An isoleucine on a strand of the target, a phage-related protein from Enterobacteriaceae, lies in the middle of the binding site, offering its backbone for hydrogen bonds and its side chain for nonpolar contact.

Target sequence: MKERGMIFNAEMVRAILDGRKTQTRRPVKFPLIDKNMGCELAGNELAGELAAHNYWNSPYGKPGDRIWVRETFRVHSRATDVATLVYRASVRNSWTEQTHRVPVAVCNTPATPEKWTPSIHMPRWASRITLEITGVRVERLKRLPEFELSALSASTQLLNPTPKQRE

The binder is a 77-residue minibinder with this starting sequence: GLPESIELDRESIRAMLKKRGLSHLNIDDYKFYQVDLDPPEYYFMAAGKDFFYIDPDGKIIPVIGASTIEEAIKALQ

In silico complex, binder last:
Amino acid sequence: MKERGMIFNAEMVRAILDGRKTQTRRPVKFPLIDKNMGCELAGNELAGELAAHNYWNSPYGKPGDRIWVRETFRVHSRATDVATLVYRASVRNSWTEQTHRVPVAVCNTPATPEKWTPSIHMPRWASRITLEITGVRVERLKRLPEFELSALSASTQLLNPTPKQRE
Amino acid sequence: GLPESIELDRESIRAMLKKRGLSHLNIDDYKFYQVDLDPPEYYFMAAGKDFFYIDPDGKIIPVIGASTIEEAIKALQ
Repeated sequence: MKERGMIFNAEMVRAILDGRKTQTRRPVKFPLIDKNMGCELAGNELAGELAAHNYWNSPYGKPGDRIWVRETFRVHSRATDVATLVYRASVRNSWTEQTHRVPVAVCNTPATPEKWTPSIHMPRWASRITLEITGVRVERLKRLPEFELSALSASTQLLNPTPKQRE
Repeated sequence: GLPESIELDRESIRAMLKKRGLSHLNIDDYKFYQVDLDPPEYYFMAAGKDFFYIDPDGKIIPVIGASTIEEAIKALQ
């Protein structure tokens, strides 16, 4: 099982939390090299491999791999045992929905009432959303004479209950 | 309030990609942007409507939900 971070904008974060987003699309860069044969691997060949549940050459993962969502956040407060985080995507929601608590021992950042931490600097311990890949397929985006540009689409499911789901 | 962006020319793209270990990319397939932030080392790559942040180590990180450079920059905020 591999886990990697991806940046999601606020609308996509809200879509995940509301249960409206179950697929994530990621472009495939050319050329691919077949890890076993060492030759070039075309997009249709990768598509055939994925359809047969062969993920050996998938550059973006396989079912069971995880994506942690990187989004803009800040440390709202630090209590004795827990730090309370708030997320820019949810600032218009209820307190329960906009906050996430983490052990203070893992939070190495002081409370910042006015300063947001950009998504590119979000540490893994601050992420409130983890997605599991449930399926992977290749989609053709563009064909050019010198190369082929495609996307790898991942079907995902939310692993962490949302604040609404905890009601 | 969003930082401004500048679309890079071919020479600037090659210099940036070389510095980040990405000289193998076919630059004709993508547009590249430098964002006016301090320090001015924030770069995005676009393949059509798909946007990617390029970090200093040459990792290409998808920016999900962005279909314009402005939306990609906003996702950092």

All structures and binding effects described here are computed, and none has been tested by experiment.

That central target residue is Ile7. The binder's fifth strand, Ile61 to Ile64, pairs with it backbone to backbone, while the end of the binder's second helix meets target Ser119 and Ile120. Each variant is made from the running best, initially the starting design, and is compared with it.

Phe52Leu changes a residue in the binder's fourth strand whose ring rests on target Pro27. The variant is predicted to bind worse and is set aside. Its placement on the target is uncertain, but aromatic rings often stack well on proline, and leucine may be a poor substitute for that flat face.

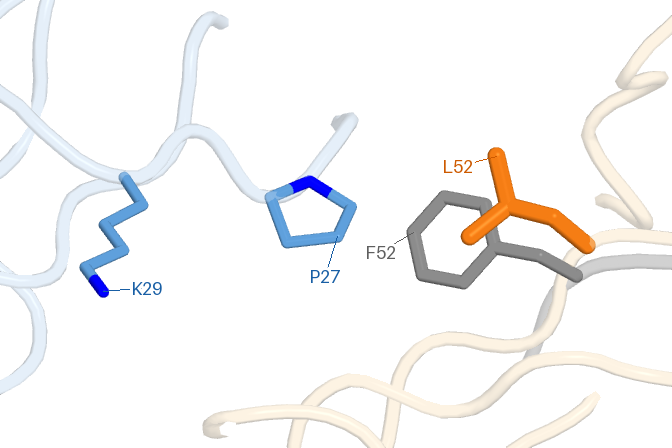
Phe52Leu, with the old side chain in gray, the new one in orange, and target Pro27 and Lys29 in blue. Here and below, any dashes link polar atoms that lie close in one sampled model; a bond that most other predictions lack is treated as absent in the text.

Leu76Val shortens a side chain at the end of the second helix, where leucine touches target Ile120 and its backbone hydrogen-bonds to target Thr72. This variant is predicted to bind far better and becomes the running best. Valine contacts both Ile7 and Ile120 of the target, and its backbone now bonds to that of target Ser119. Elsewhere, binder Tyr42 gains a hydrogen bond to target His121, while binder Gln77 loses its backbone bond to target Arg88. The more compact side chain probably lets the helix end settle against both isoleucines.

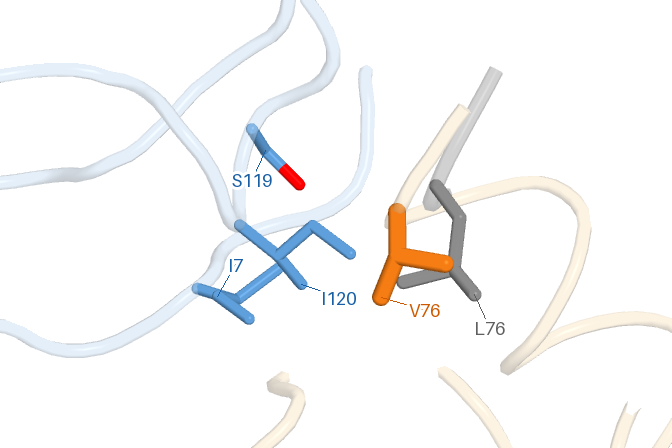
Leu76Val beside target Ile7, Ser119 and Ile120.

With Val76 in place, Ile61Pro replaces a fifth-strand isoleucine that lies against target Ile7. Predicted binding is far worse, and the change is dropped. No reliable complex emerges. Proline lacks both isoleucine's branched shape and a backbone NH, so it may spoil the side-chain fit and distort the strand.

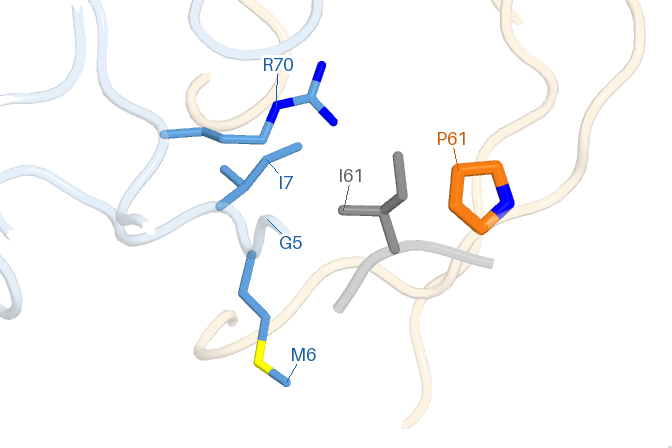
Ile61Pro, overlaid on the earlier design's pose, near target Gly5, Met6, Ile7 and Arg70.

One position along, Pro62Leu removes a proline that in the starting design touches target Met6 and Arg26 and shares a backbone hydrogen bond with target Ile7. The variant is expected to bind much worse, so proline stays. Leucine's contacts cannot be assigned with confidence. The proline ring may hold the backbone in a shape suited to pairing, which the larger, more flexible leucine would not.

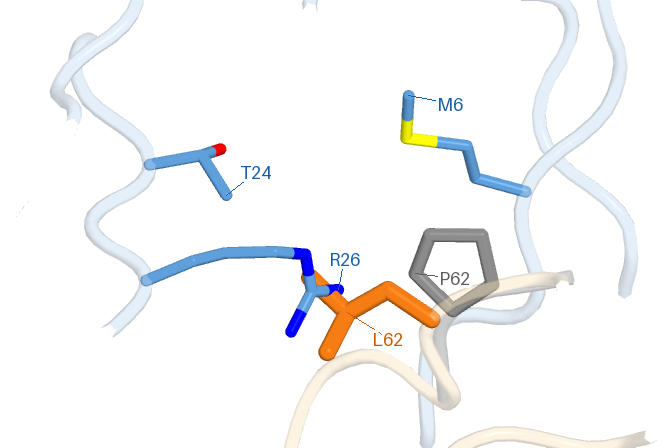
Pro62Leu, laid onto the earlier design's pose, with target Met6, Thr24 and Arg26.

Ile61Leu exchanges the isoleucine resting on target Ile7 for its isomer. The variant is predicted to bind far worse and is discarded. Leucine still touches Ile7, and binder Ile64 even gains contact with target Met6, so the contacts do not explain the loss. Isoleucine's branch at the beta carbon, which favors strand geometry, may be what matters.

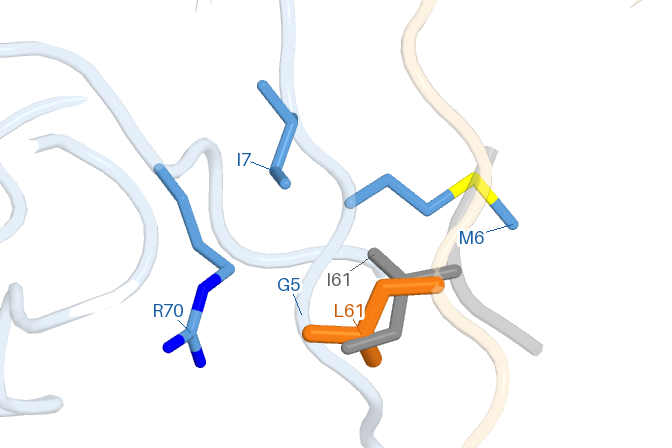
Ile61Leu with target Gly5, Met6, Ile7 and Arg70.

Ile64Glu introduces an acid into the fifth strand. In the starting design, this isoleucine pairs its backbone with target Ile7 and Asn9 and packs against target Ile7, Phe8 and Thr24. Modeled binding is much worse, and isoleucine is retained. The variant has no dependable pose; a likely cause is the cost of stripping water from a carboxylate on a largely nonpolar patch.

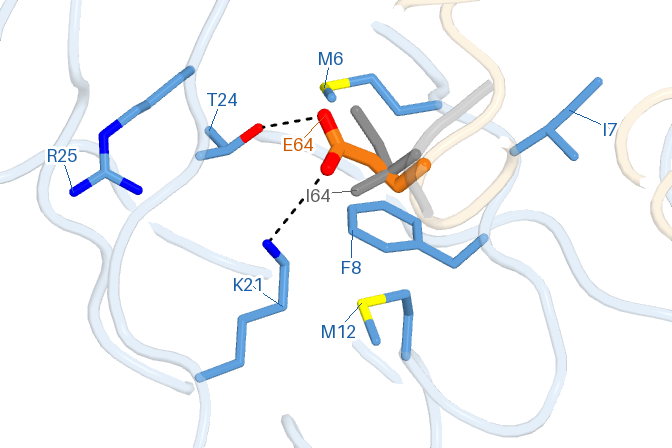
Ile64Glu among target residues including Ile7, Phe8, Met12 and Thr24.

Ile61Arg puts a long, positively charged side chain where isoleucine meets target Ile7. This variant is predicted to bind far worse and is not kept. How it would sit on the target is unclear, but arginine presumably cannot reproduce isoleucine's compact nonpolar fit.

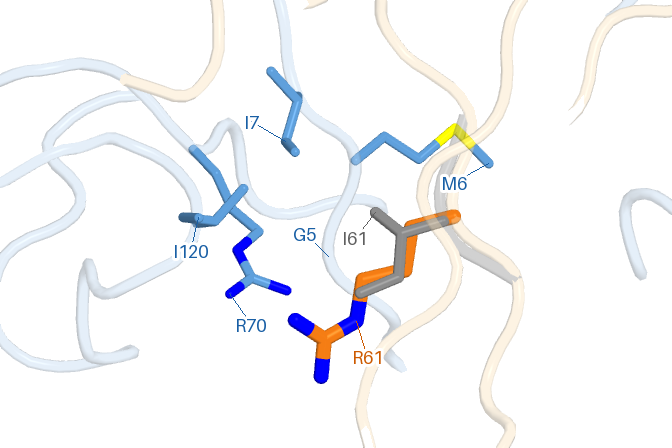
Ile61Arg, superimposed on the earlier design's pose, near target Met6, Ile7, Arg70 and Ile120.

Ile64Thr keeps the beta branch at the position facing target Ile7 and Phe8 but makes the side chain smaller and polar. The prediction is for much worse binding, leaving the running best unchanged. The model gives no trustworthy contacts, though the result suggests that branching is insufficient without isoleucine's nonpolar bulk.

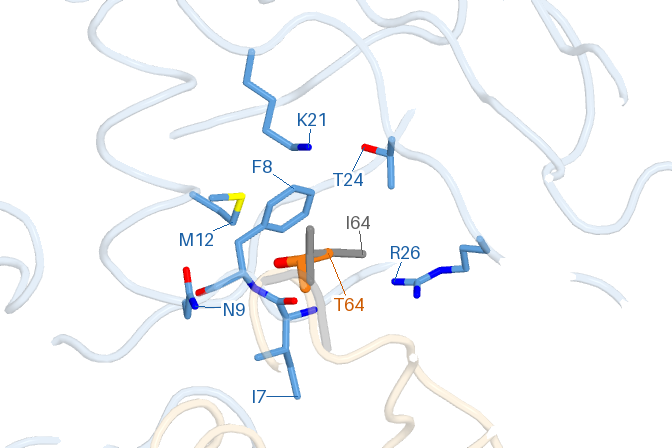
Ile64Thr, placed in the earlier design's pose, near target Ile7, Phe8, Asn9 and Thr24.

Ile64Arg brings a positive charge to the same contact with target Ile7 and Phe8. It too is predicted to bind far worse and is dropped. The complex is again poorly defined. Since charges of both signs fare badly, losing the nonpolar fit is a likelier cause than any particular repulsion.

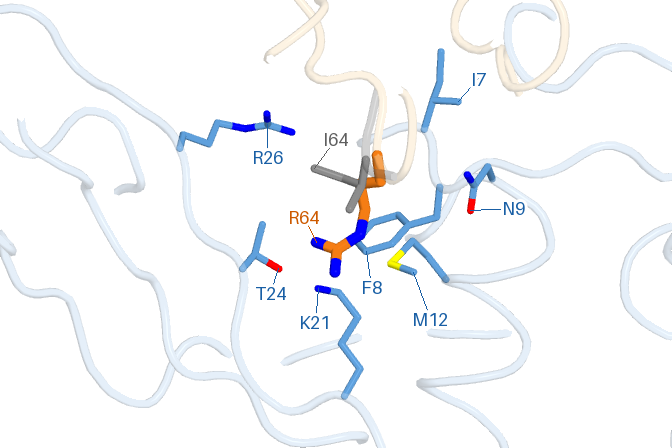
Ile64Arg, overlaid on the earlier design's pose, near target Ile7, Phe8, Lys21 and Arg26.

Ile61Ser trades the side chain lying on target Ile7 for a small polar one. Computed binding is far worse, so isoleucine remains. Serine loses Ile7 and only grazes target Gly5. Binder Tyr53 gains contact with target Ile7 and a hydrogen bond to target Arg70, but these apparently cannot replace the strand's own packing.

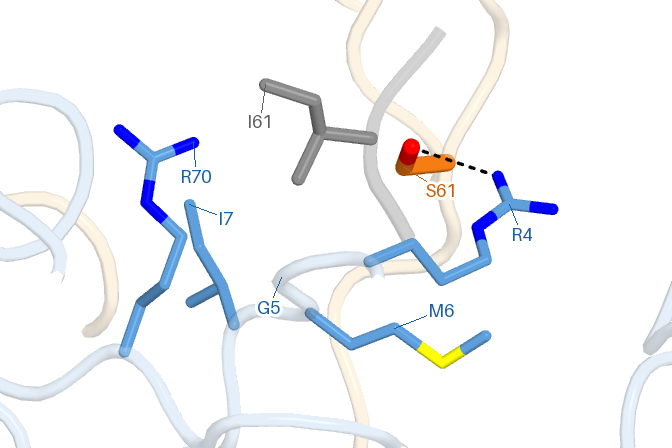
Ile61Ser beside target Gly5, Met6, Ile7 and Arg70.

Ile64Met offers an unbranched nonpolar side chain where isoleucine contacts target Ile7 and Phe8. The variant is predicted to bind much worse and is set aside. Methionine preserves the backbone bonds to target Ile7 and Asn9 and touches target Met6, Ile7 and Phe8, so the contacts give no clear explanation. Taken with threonine, it suggests that this position needs nonpolar bulk and a stiff, branched shape together.

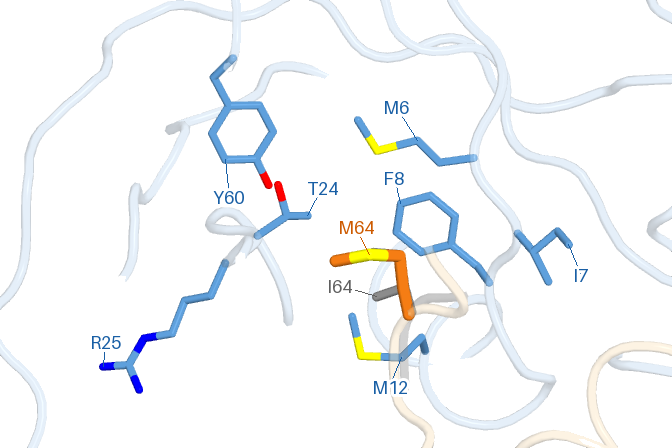
Ile64Met with target residues including Met6, Ile7, Phe8 and Met12.

Gly65Ile adds a side chain in the loop after the fifth strand, where the glycine backbone hydrogen-bonds to target Asn9. Binding is expected to be far worse, and glycine is kept. The variant cannot be placed reliably. Isoleucine may crowd the target or resist a backbone turn that glycine makes easily.

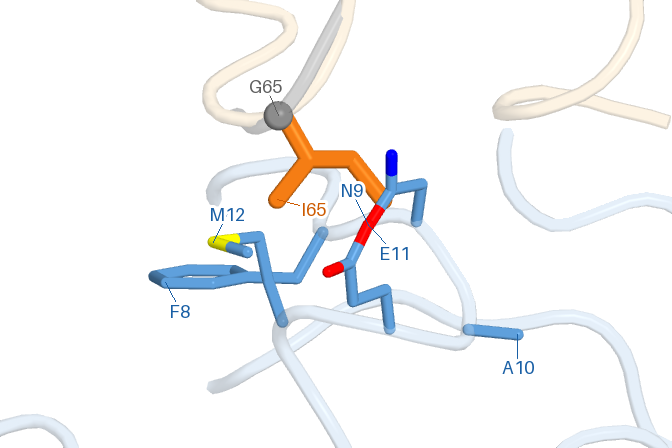
Gly65Ile, laid onto the earlier design's pose, alongside target Phe8 through Met12.

In the second helix, Ala75Gln enlarges a residue that touches target Asn9 and bonds through its backbone to target Ser119. This variant is predicted to bind much worse and is discarded. Its contacts are uncertain, but the space beside Asn9 may admit little more than alanine's methyl group.

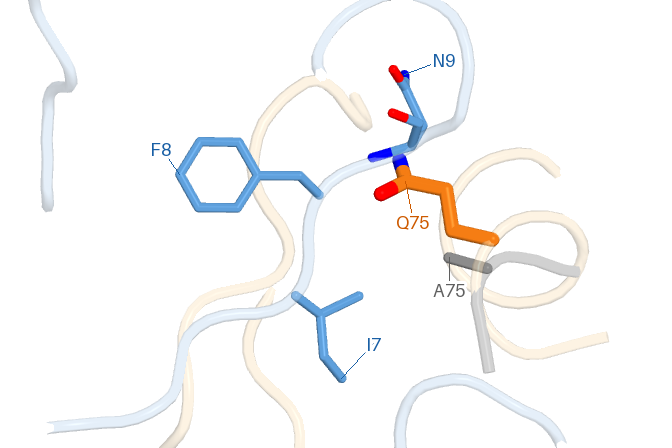
Ala75Gln next to target Ile7, Phe8 and Asn9.

Gln77Asn shortens the binder's C-terminal residue, whose backbone hydrogen-bonds to target Thr72. Predicted binding is far worse, so glutamine stays. Asparagine lacks that bond and only brushes target Thr72, Arg88 and Pro118. Because the lost bond belongs to the backbone, the side chain probably acts indirectly, by influencing where the chain end sits.

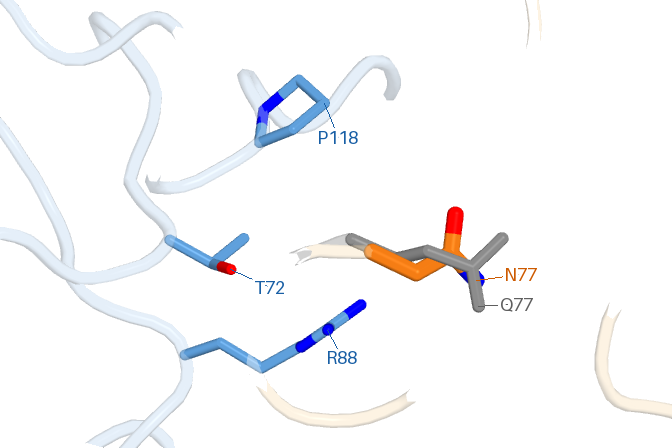
Gln77Asn with target Thr72, Arg88 and Pro118.

Tyr42Ile replaces a third-strand tyrosine that leans on target Ile120 and hydrogen-bonds to target His121. The variant is predicted to bind far better and becomes the running best, carrying both Ile42 and Val76. Isoleucine keeps the Ile120 contact without the hydrogen bond. Binder Tyr53 now reaches target Ile7 and binder Ile61 reaches target Met6, while a salt bridge between binder Asp29 and target Lys29 disappears. The smaller side chain may let the binder's sheet seat more closely, outweighing the polar contacts lost.

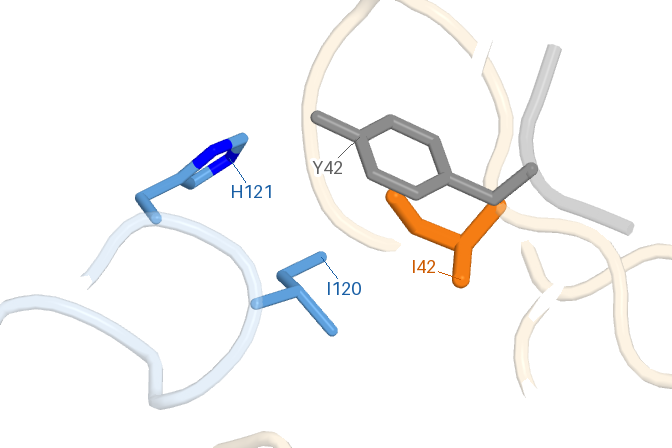
Tyr42Ile beside target Ile120 and His121.

Pro40Glu alters a nearby binder loop residue that has no consistent contact with the target. The variant is predicted to bind about as well as the running best and is not carried forward. Glutamate touches and hydrogen-bonds to target His121, and the salt bridge from binder Asp29 to target Lys29 returns. These polar contacts may gain little over the bonds the same groups would make with water.

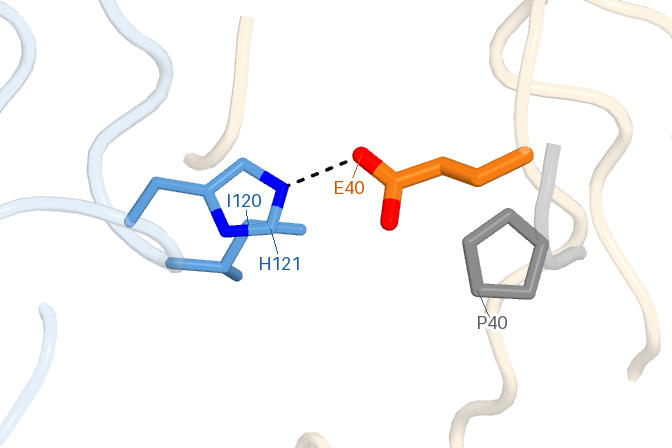
Pro40Glu near target Ile120 and His121.

The best design overall is Tyr42Ile/Leu76Val, which has a confidently modeled interface and is predicted to bind far better than the start.

Its sequence: GLPESIELDRESIRAMLKKRGLSHLNIDDYKFYQVDLDPPEIYFMAAGKDFFYIDPDGKIIPVIGASTIEEAIKAVQ

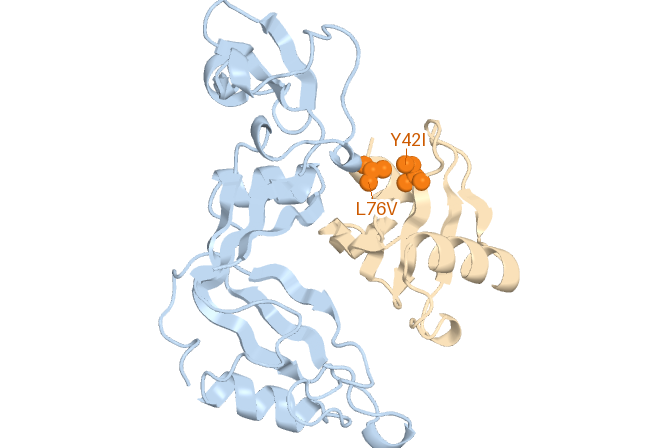
The whole final complex, with the target in pale blue, the binder in pale orange and the Tyr42Ile/Leu76Val side chains as orange spheres.

Against this target, the predictions favor a binder strand that pairs with the backbone of target Ile7 and Asn9 and covers target Met6, Ile7 and Phe8. Binder positions 61 and 64 do best with isoleucine, nonpolar and beta-branched. Charged and polar replacements are strongly disfavored there, as are even leucine at 61 and methionine at 64. Proline suits position 62 but not 61.

Around target Ile120, the predictions favor compact, branched nonpolar side chains, binder Ile42 and Val76, over tyrosine and leucine, with binder Tyr53 spanning target Ile7 and Ile120. Beside target Asn9, they favor keeping binder Gly65 and Ala75 small. Each on the evidence of a single variant, they also prefer glutamine at 77, whose backbone reaches target Thr72 and Arg88, and phenylalanine at 52. Extra polar contacts at the rim bring no clear predicted gain, so a close nonpolar fit around target Ile7 and Ile120 comes first.